# Nanobody design review: tubulin-specific chaperone A

The target was tubulin-specific chaperone A from Saccharomycetales.

Target sequence: MAPSKLDIKVKALQRLLREKTYYAKELDKQQKHLDSMKAGEGDEYEIKKQSELVAESKRMIPELEKKIETHKMELRKILDEYKGDENTELARRLI

Starting nanobody, numbered sequentially along the chain: QVQLVESGGGLVQAGASLRLSCAASGSIDDDNLFLLGWYRQAPGKQRELVAAILSNDVGINYADSVKGRFTISRDRAKNMVYLQMNSLKPEDTAVYYCNFLDLSGDDNTESWGQGTQVTVSS

The predicted pose of the binder on its target:
């Protein structure tokens, strides 16, 4: 049986939310590593490289948040018009 | 496996406040995507969402009937979820359930507490 429009949108939103979780964890690890290098005898070149990794991760999170908000808006529209018999509970928890 | 234990229910007068607590035990990884929330079920009615909080977002969803009166919050260090219920009405009388929904994998696994009774008398 082919997945419904509702199911496709819910799964896409879940995937984006999971990606944000992973990037948030990676940013935290990268920032702690940078702080450790700055507190120790870290090489200036290595500190610069680590700073660039942190900056890239910081930029990616707002991009994911924008995609997430777009998907939530689309899902809200689907739910507002929905008259079928599928379980909509998970969708309503996520928006 | 996540286990949930609710507490804080009771019999109160209309207009009173009550705070529900949910202790979550077991393997909760805060780096994973999950939902924690409160549901309630009144006699003869279907179980309904009261409030939910997402693990990686400040997004909080409330039922329309409780907006402005109820507040969900989480203490990550203690693995506790709270529901502050103000300005209680007889219509809030129900068994309140804590819920955990794991969204980190392909199969969404769900855990429920045993429930705590809230009774609001007029």
């Amino acid at each position: 049986m082919a997945p419904s429009k509702l199911d496709i949108k819910v799964k896409a939103l879940q995937r984006l939310l999971r990606e944000k979780t992973y990037y948030a964890k990676e940013l935290d690890k990268q920032q702690k590593h940078l702080d450790s290098m700055k507190a120790g005898e870290g090489d200036e070149y290595e500190i610069k490289k680590q700073s660039e990794l942190v900056a890239e991760s910081k930029r990616m999170i707002p991009e994911l948040e924008k995609k997430i908000e777009t998907h939530k808006m689309e899902l809200r529209k689907i739910l507002d018009e929905y008259k079928g018999d599928e379980n909509t509970e998970l969708a309503r928890r996520l928006i | 496996q996540v286990q949930l234990v609710e507490s804080g229910g009771g019999l109160v007068q209309a207009g009173a406040s009550l705070r529900l607590s949910c202790a979550a035990s077991g393997s909760i990884d805060d780096d994973n995507l999950f939902l924690l929330g409160w549901y309630r079920q009144a006699p003869g009615k279907q179980r309904e969402l009261v409030a939910a909080i997402l693990s990686n977002d400040v997004g909080i969803n409330y039922a329309d009937s409780v907006k402005g009166r109820f507040t969900i919050s989480r203490d990550r260090a203690k693995n506790m979820v709270y529901l502050q219920m103000n300005s209680l009405k007889p219509e809030d009388t129900a068994v309140y359930y804590c819920n955990f929904l794991d969204l980190s994998g392909d199969d969404n696994t769900e855990s429920w507490g045993q429930g705590t009774q809230v009774t609001v008398s007029s």

Nothing was measured: all structures and effects on binding came from a model.

## Mutant 1

Asparagine 56 to serine and leucine 103 to valine altered a CDR2 residue grazing target Thr21 and a CDR3 residue whose backbone hydrogen-bonded to target Arg18. With both in place, predicted binding fell. The mutant could not be placed reliably on the target, leaving the cause unclear.

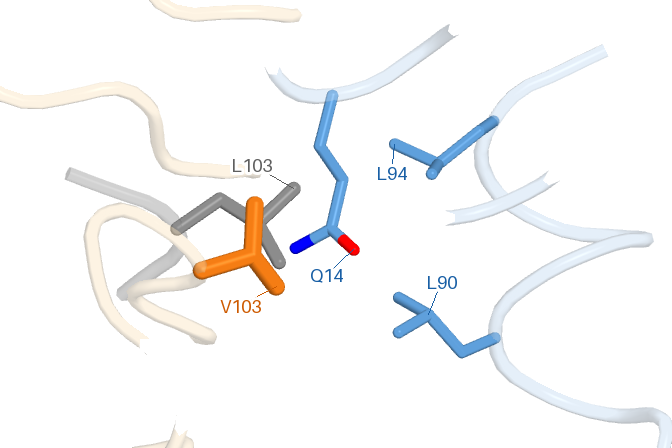
Leucine 103 to valine near target Gln14, Leu90 and Leu94, with the old side chain gray, the new orange and the target blue. The close-ups each come from a single predicted structure, whose polar contacts are dashed; the description keeps to bonds found in a majority of the models.

## Mutant 2

In CDR3, leucine 101 to tyrosine and serine 104 to glutamate replaced residues resting against target Arg93 and brushing target Arg18, respectively. As a result, predicted affinity decreased. No dependable pose emerged to show whether the glutamate reached the arginine.

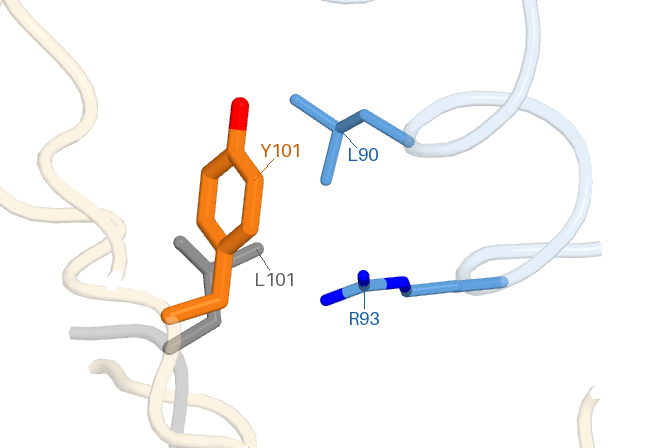
Leucine 101 to tyrosine beside target Leu90 and Arg93.

## Mutant 3

Leucine 35 to proline removed a CDR1 side chain lying against target Arg93, while asparagine 56 to proline changed the light contact with target Thr21. Computed affinity declined sharply, and the pose was uncertain. Proline restricts the backbone and lacks an amide hydrogen, so a loop may have been distorted.

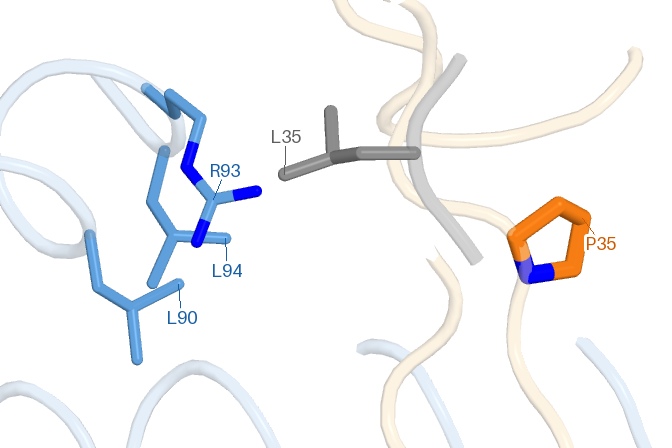
Leucine 35 to proline near target Leu90, Arg93 and Leu94.

## Mutant 4

This mutant combined aspartate 31 to asparagine, leucine 103 to alanine and serine 104 to aspartate. In CDR1, Asp31 had formed a salt bridge with target Lys25; the other two adjoined target Arg18. The modelled interaction was greatly weakened. No pose was trustworthy, but losing both a charge pair and nonpolar bulk plausibly contributed.

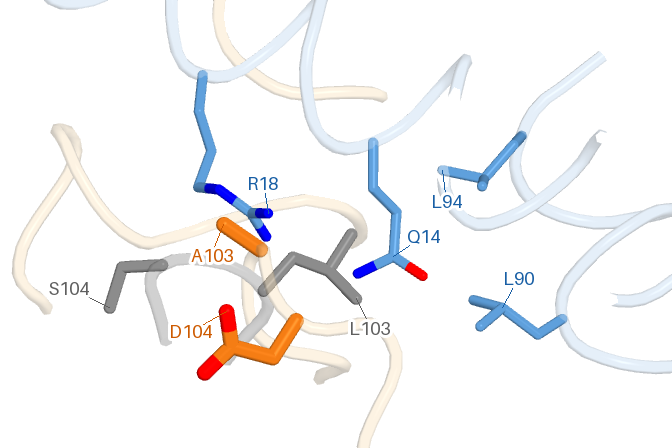
Leucine 103 to alanine and serine 104 to aspartate, overlaid on the earlier pose near target Gln14, Arg18, Leu90 and Leu94.

## Mutant 5

Leucine 33 to glutamine and leucine 101 to aspartate put polar groups where leucines had met target Leu17 and Arg18, and target Arg93, respectively. The target was predicted to be engaged far worse than by the current lead, still the starting design. The pose was unresolved; lost hydrophobic contact was a possible cause.

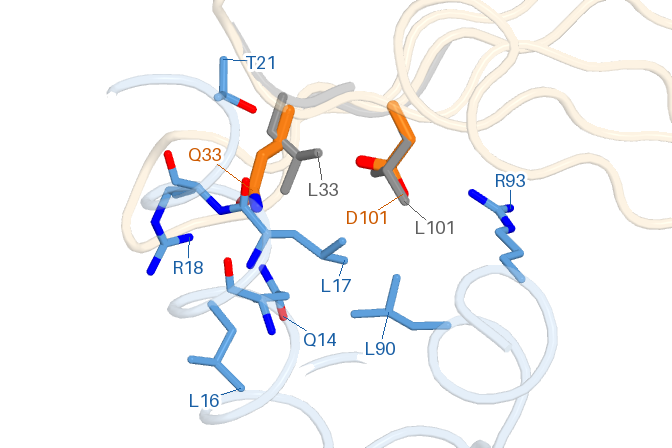
Leucine 33 to glutamine and leucine 101 to aspartate, overlaid on the earlier pose near target Leu17, Arg18 and Arg93.

## Mutant 6

Leucine 33 to tryptophan and leucine 103 to phenylalanine enlarged two residues touching target Arg18, the first also contacting target Leu17. The pair markedly weakened predicted affinity. The rings may have been too bulky, though no credible pose showed this.

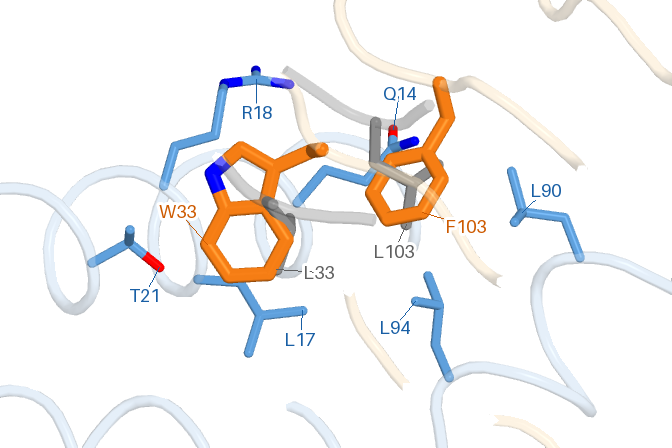
Leucine 33 to tryptophan and leucine 103 to phenylalanine near target Leu17, Arg18 and Leu90.

## Mutant 7

Aspartate 31 to glutamate, leucine 54 to glutamate and leucine 101 to valine changed the partners of target Lys25, Leu17 and Arg93, respectively. With these in place, modelled binding fell. The pose was indeterminate, although a charge would be expected to suit the nonpolar target Leu17 poorly.

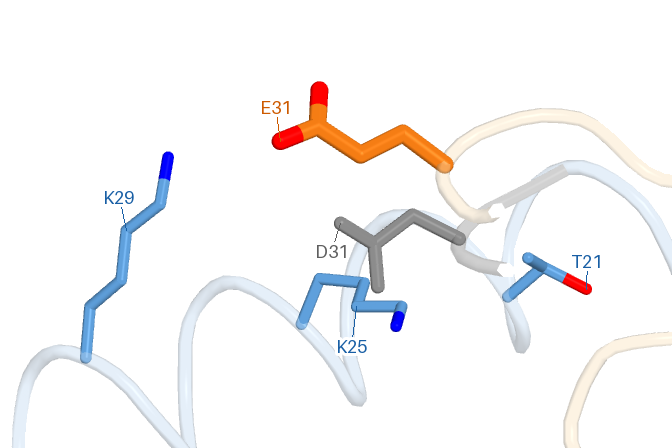
Aspartate 31 to glutamate near target Thr21, Lys25 and Lys29.

## Mutant 8

Leucine 35 to lysine and leucine 54 to isoleucine replaced residues nestled against target Arg93 and Leu17, respectively. Predicted affinity decreased steeply, with no reliable placement. Repulsion between the new lysine and target Arg93 was one possible reason.

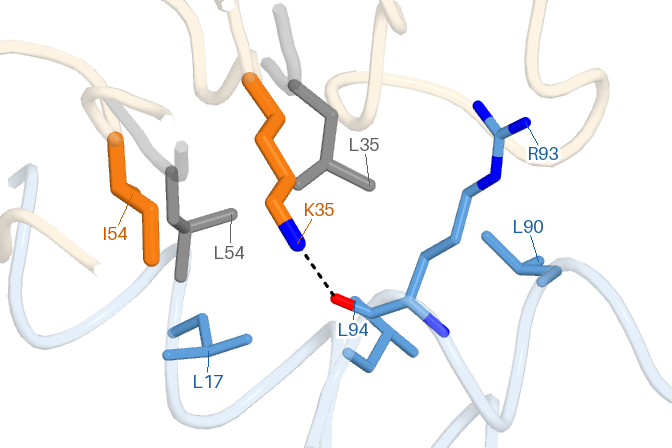
Leucine 35 to lysine and leucine 54 to isoleucine near target Leu17 and Arg93.

## Mutant 9

Alanine 52 to glycine trimmed a CDR2 residue with no persistent target contact, and glycine 105 to aspartate added charge where the CDR3 backbone bonded to target Arg18. For this mutant, computed affinity improved, and it became the current lead.

Asp105 kept the backbone bond, and neighboring Asp106 gained a salt bridge with target Arg18. Gly52 grazed target Arg93, which lost its packing with binder Leu101 and its salt bridge with binder Glu110. A more acidic loop probably suited target Arg18, though neither substitution was tested alone.

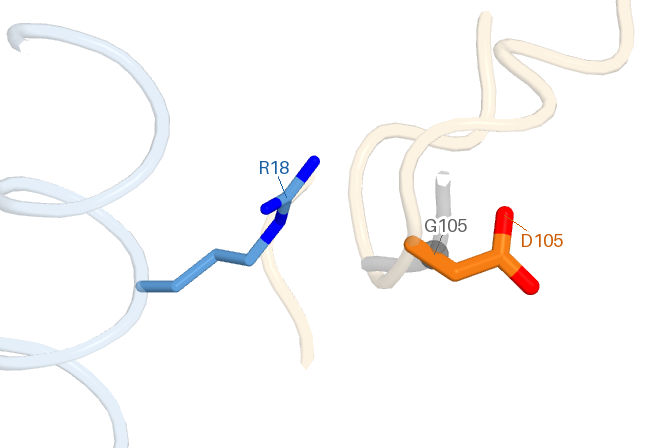
Glycine 105 to aspartate beside target Arg18.

## Mutant 10

In CDR1, asparagine 32 to serine and glycine 37 to glutamate altered residues lightly touching target Thr21 and Arg93, respectively. The predicted interaction was severely weakened. The nanobody bound in a different pose, with Ser32 disengaged and Glu37 forming salt bridges to target Arg15 and Arg18. Those bridges apparently could not make up for the original arrangement.

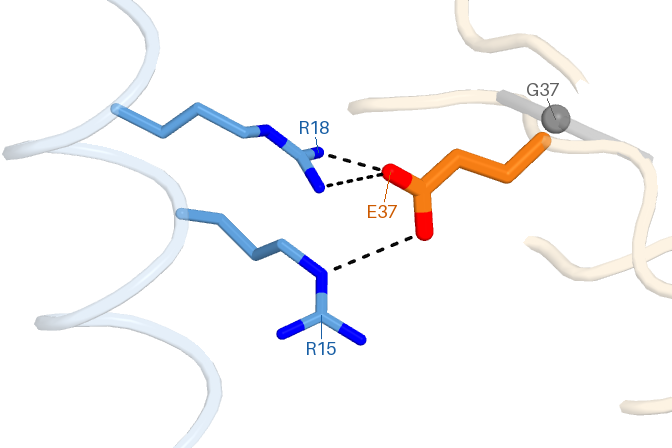
Glycine 37 to glutamate with target Arg15 and Arg18, the old binder overlaid on the new pose.

## Mutant 11

Aspartate 31 to glutamine and leucine 101 to phenylalanine changed residues that now lay against target Lys25 and skimmed target Leu90, respectively. Modelled engagement was far worse than for the current lead. Without a settled pose, lost charge and added bulk could not be told apart as causes.

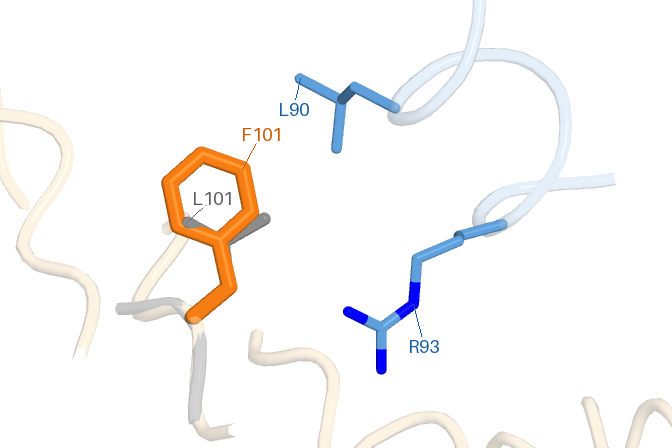
Leucine 101 to phenylalanine, overlaid on the earlier pose near target Leu90 and Arg93.

## Mutant 12

The substitutions were asparagine 32 to phenylalanine, leucine 33 to isoleucine and asparagine 56 to leucine. Both asparagines had brushed target Thr21, Asn56 also reaching target Leu17 and Lys20, while Leu33 covered target Leu17 and Arg18. Together the substitutions weakened predicted affinity.

Phe32 only grazed the target, and Ile33 kept target Leu17 but lost Arg18. Leu56 settled against target Leu17 as binder Leu54 left it, so the added hydrophobicity seemingly just traded contacts.

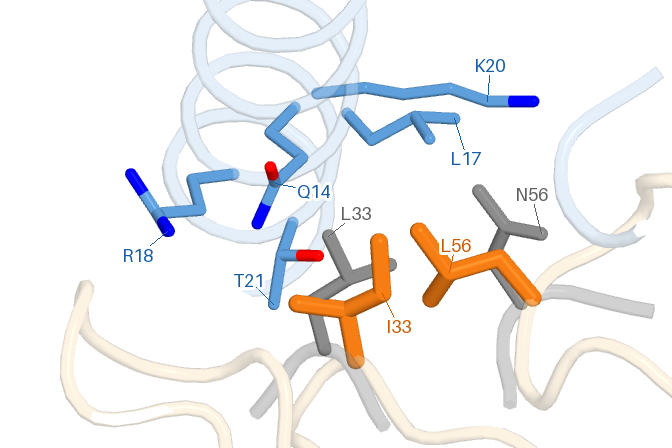
Leucine 33 to isoleucine and asparagine 56 to leucine near target Leu17, Arg18 and Thr21.

## Mutant 13

Leucine 54 to aspartate and leucine 103 to isoleucine replaced side chains resting on target Leu17 and Leu90, respectively. With both in place, predicted binding fell. Asp54 made no lasting contact, and Ile103 kept its backbone bond to target Arg18 but left Leu90. Losing these nonpolar contacts probably accounted for the drop.

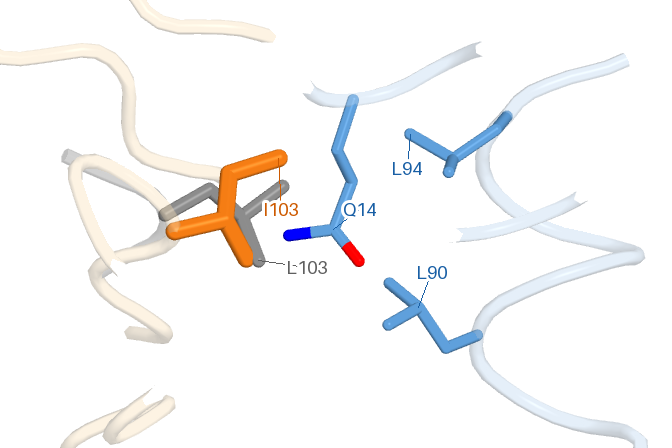
Leucine 103 to isoleucine near target Gln14, Leu90 and Leu94.

## Mutant 14

Leucine 35 to valine and leucine 103 to serine shortened the side chains meeting target Arg93 and Leu90, respectively. Computed affinity decreased substantially.

Val35 only skimmed target Arg93 and Leu94. Ser103 kept the backbone bond and hydrogen-bonded to target Gln14, but lost Leu90. Binder Leu101 and Glu110 regained target Arg93, yet these gains apparently could not replace the leucines' reach.

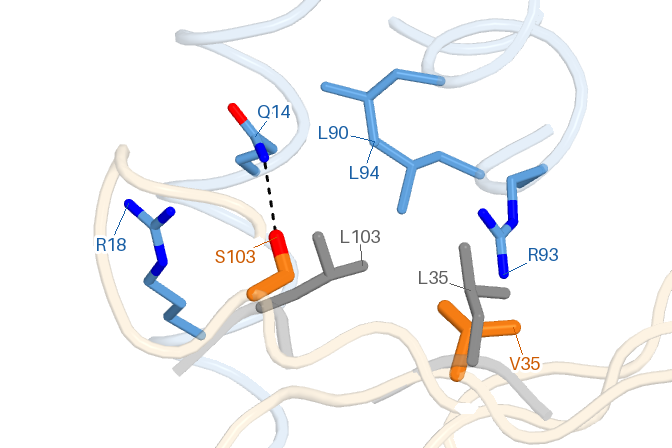
Leucine 35 to valine and leucine 103 to serine near target Gln14, Leu90 and Arg93.

## Mutant 15

Aspartate 31 to glutamate lengthened the residue against target Lys25, and asparagine 56 to tryptophan enlarged one grazing target Leu17, Lys20 and Thr21. For this mutant, predicted affinity declined.

Glu31 formed a salt bridge with target Lys25, Trp56 lay across target Thr21, Ala24, Lys25 and Asp28, and binder Val58 engaged target Lys20 and Thr21. However, binder Asp105 and Asp106 lost their bonds to target Arg18, as did binder Asn108 to target Gln14. Those CDR3 bonds probably mattered more.

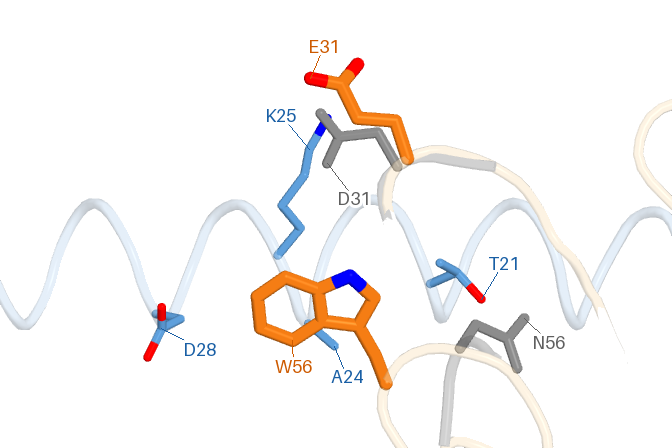
Asparagine 56 to tryptophan and aspartate 31 to glutamate near target Thr21, Ala24, Lys25 and Asp28, the old binder overlaid on the new pose.

## Mutant 16

This mutant carried asparagine 32 to aspartate, asparagine 56 to proline and glycine 59 to leucine. Both asparagines had lightly touched the target around Thr21, while Gly59 in CDR2 had no regular contact. The modelled interaction was strengthened, making this the current lead.

Binder Asp32 and Asp29 formed salt bridges with target Lys25, and binder Asp57 with target Lys20. Pro56 sat against target Thr21 and Leu59 against target Ile95. Binder Leu54 moved from target Leu17 to Leu94, and binder Asn99 lost its hydrogen bond to target Arg93.

Charge pairing and added packing probably both helped. Pro56 was tolerated here, casting suspicion on Pro35 in mutant 3, although the backgrounds differed.

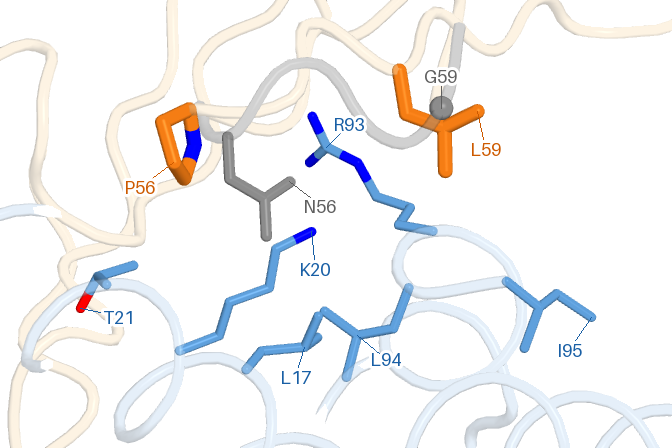
Asparagine 56 to proline and glycine 59 to leucine near target Lys20, Thr21 and Ile95.

## Mutant 17

The substitutions were leucine 54 to glycine, leucine 101 to lysine and leucine 103 to tyrosine. Leu54 had contacted target Leu94, Leu101 had grazed target Leu90, and Leu103 had fitted against target Gln14 and Leu90, its backbone bonding to target Gln14 and Arg18. Predicted engagement was far worse than for the current lead. No convincing pose remained, but a lysine near target Arg93 or crowding by tyrosine could have been responsible.

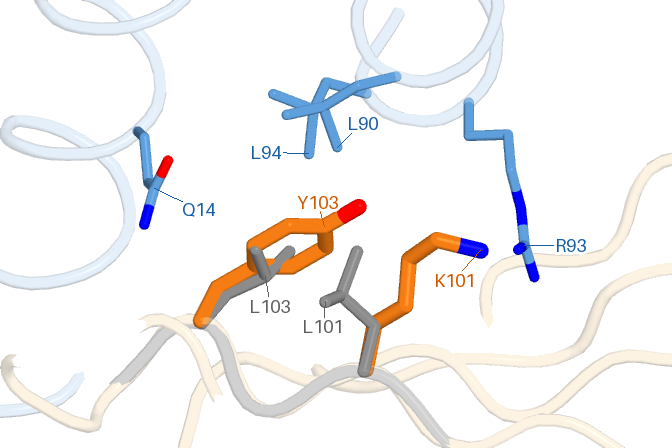
Leucine 101 to lysine and leucine 103 to tyrosine, overlaid on the earlier pose near target Gln14, Leu90 and Arg93.

## Mutant 18

Leucine 35 to aspartate put a charge against target Arg93, and aspartate 105 to glutamate lengthened a residue whose backbone now bonded to target Gln14. The pair weakened computed affinity.

Asp35 formed a salt bridge with target Arg93, and the Glu105 backbone bonded to target Arg18 instead. Framework Tyr39 lost its hydrogen bond and packing with target Glu89. The bridge seemingly did not repay that loss and the missing leucine.

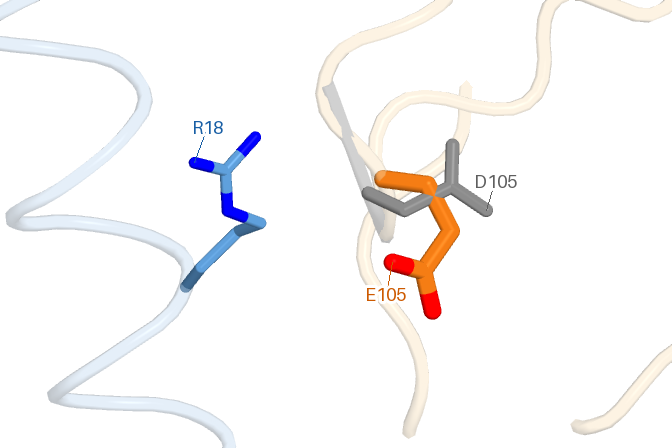
Aspartate 105 to glutamate beside target Arg18.

## Mutant 19

Leucine 54 to serine removed a side chain touching target Leu94, and valine 58 to glycine removed one with no stable target contact. With both in place, predicted binding rose, and this became the current lead. Neither new residue held a contact, so the interface did not explain the gain. CDR2 may have settled more easily around Pro56.

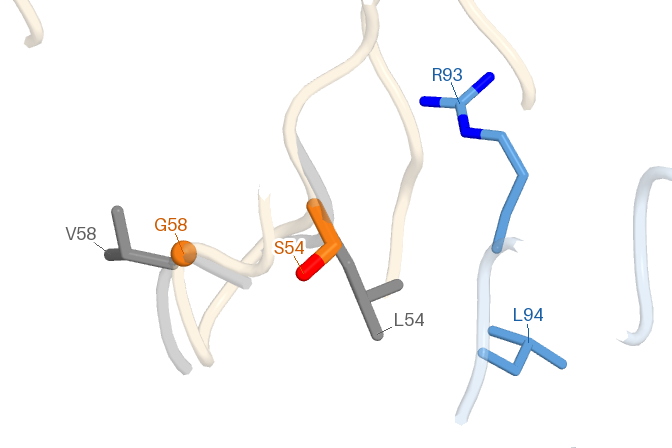
Leucine 54 to serine and valine 58 to glycine near target Arg93 and Leu94.

## Final design

Mutant 19 was the best overall, with a confidently modelled interface and predicted binding far better than at the start. It carried Asp32, Gly52, Ser54, Pro56, Gly58, Leu59 and Asp105.

Final sequence: QVQLVESGGGLVQAGASLRLSCAASGSIDDDDLFLLGWYRQAPGKQRELVAGISSPDGLINYADSVKGRFTISRDRAKNMVYLQMNSLKPEDTAVYYCNFLDLSDDDNTESWGQGTQVTVSS

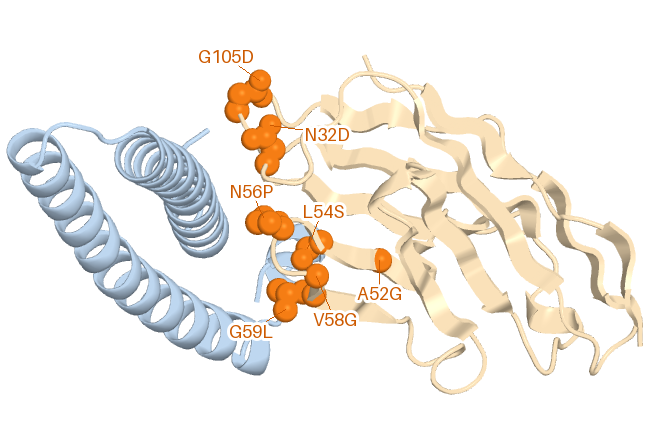
The final complex, with the target pale blue, the binder pale orange and side chains that differ from the start as orange spheres.

## What the target wants

Substitutions always came in groups, so preferences at single positions remain inferences.

The predictions favored acidic loops facing the target's basic residues. In CDR1, Asp29 and Asp32 paired with target Lys25, with Asp31 alongside. In CDR3, Asp106 paired with target Arg18, the backbone of residues 103 to 105 bonded to target Arg18 and Gln14, and Asn108 hydrogen-bonded to target Gln14.

They also favored leucine at binder position 33 against target Leu17 and Arg18, at 35 against target Arg93, and at 103 against target Gln14 and Leu90. Framework Tyr39 and Leu49 held the region around target Glu89 and Arg93, helped by the Leu36 backbone. CDR2 had more latitude, accepting a compact proline at 56 against target Thr21 and small residues at 54 and 58.

The predictions argued against replacing those leucines, Asp31 or Leu101, since every mutant that did so fared worse. They also disfavored lysines near target Arg93, and new salt bridges or aromatic contacts gained at the expense of the pose, the CDR3 bonds or the Tyr39 contact.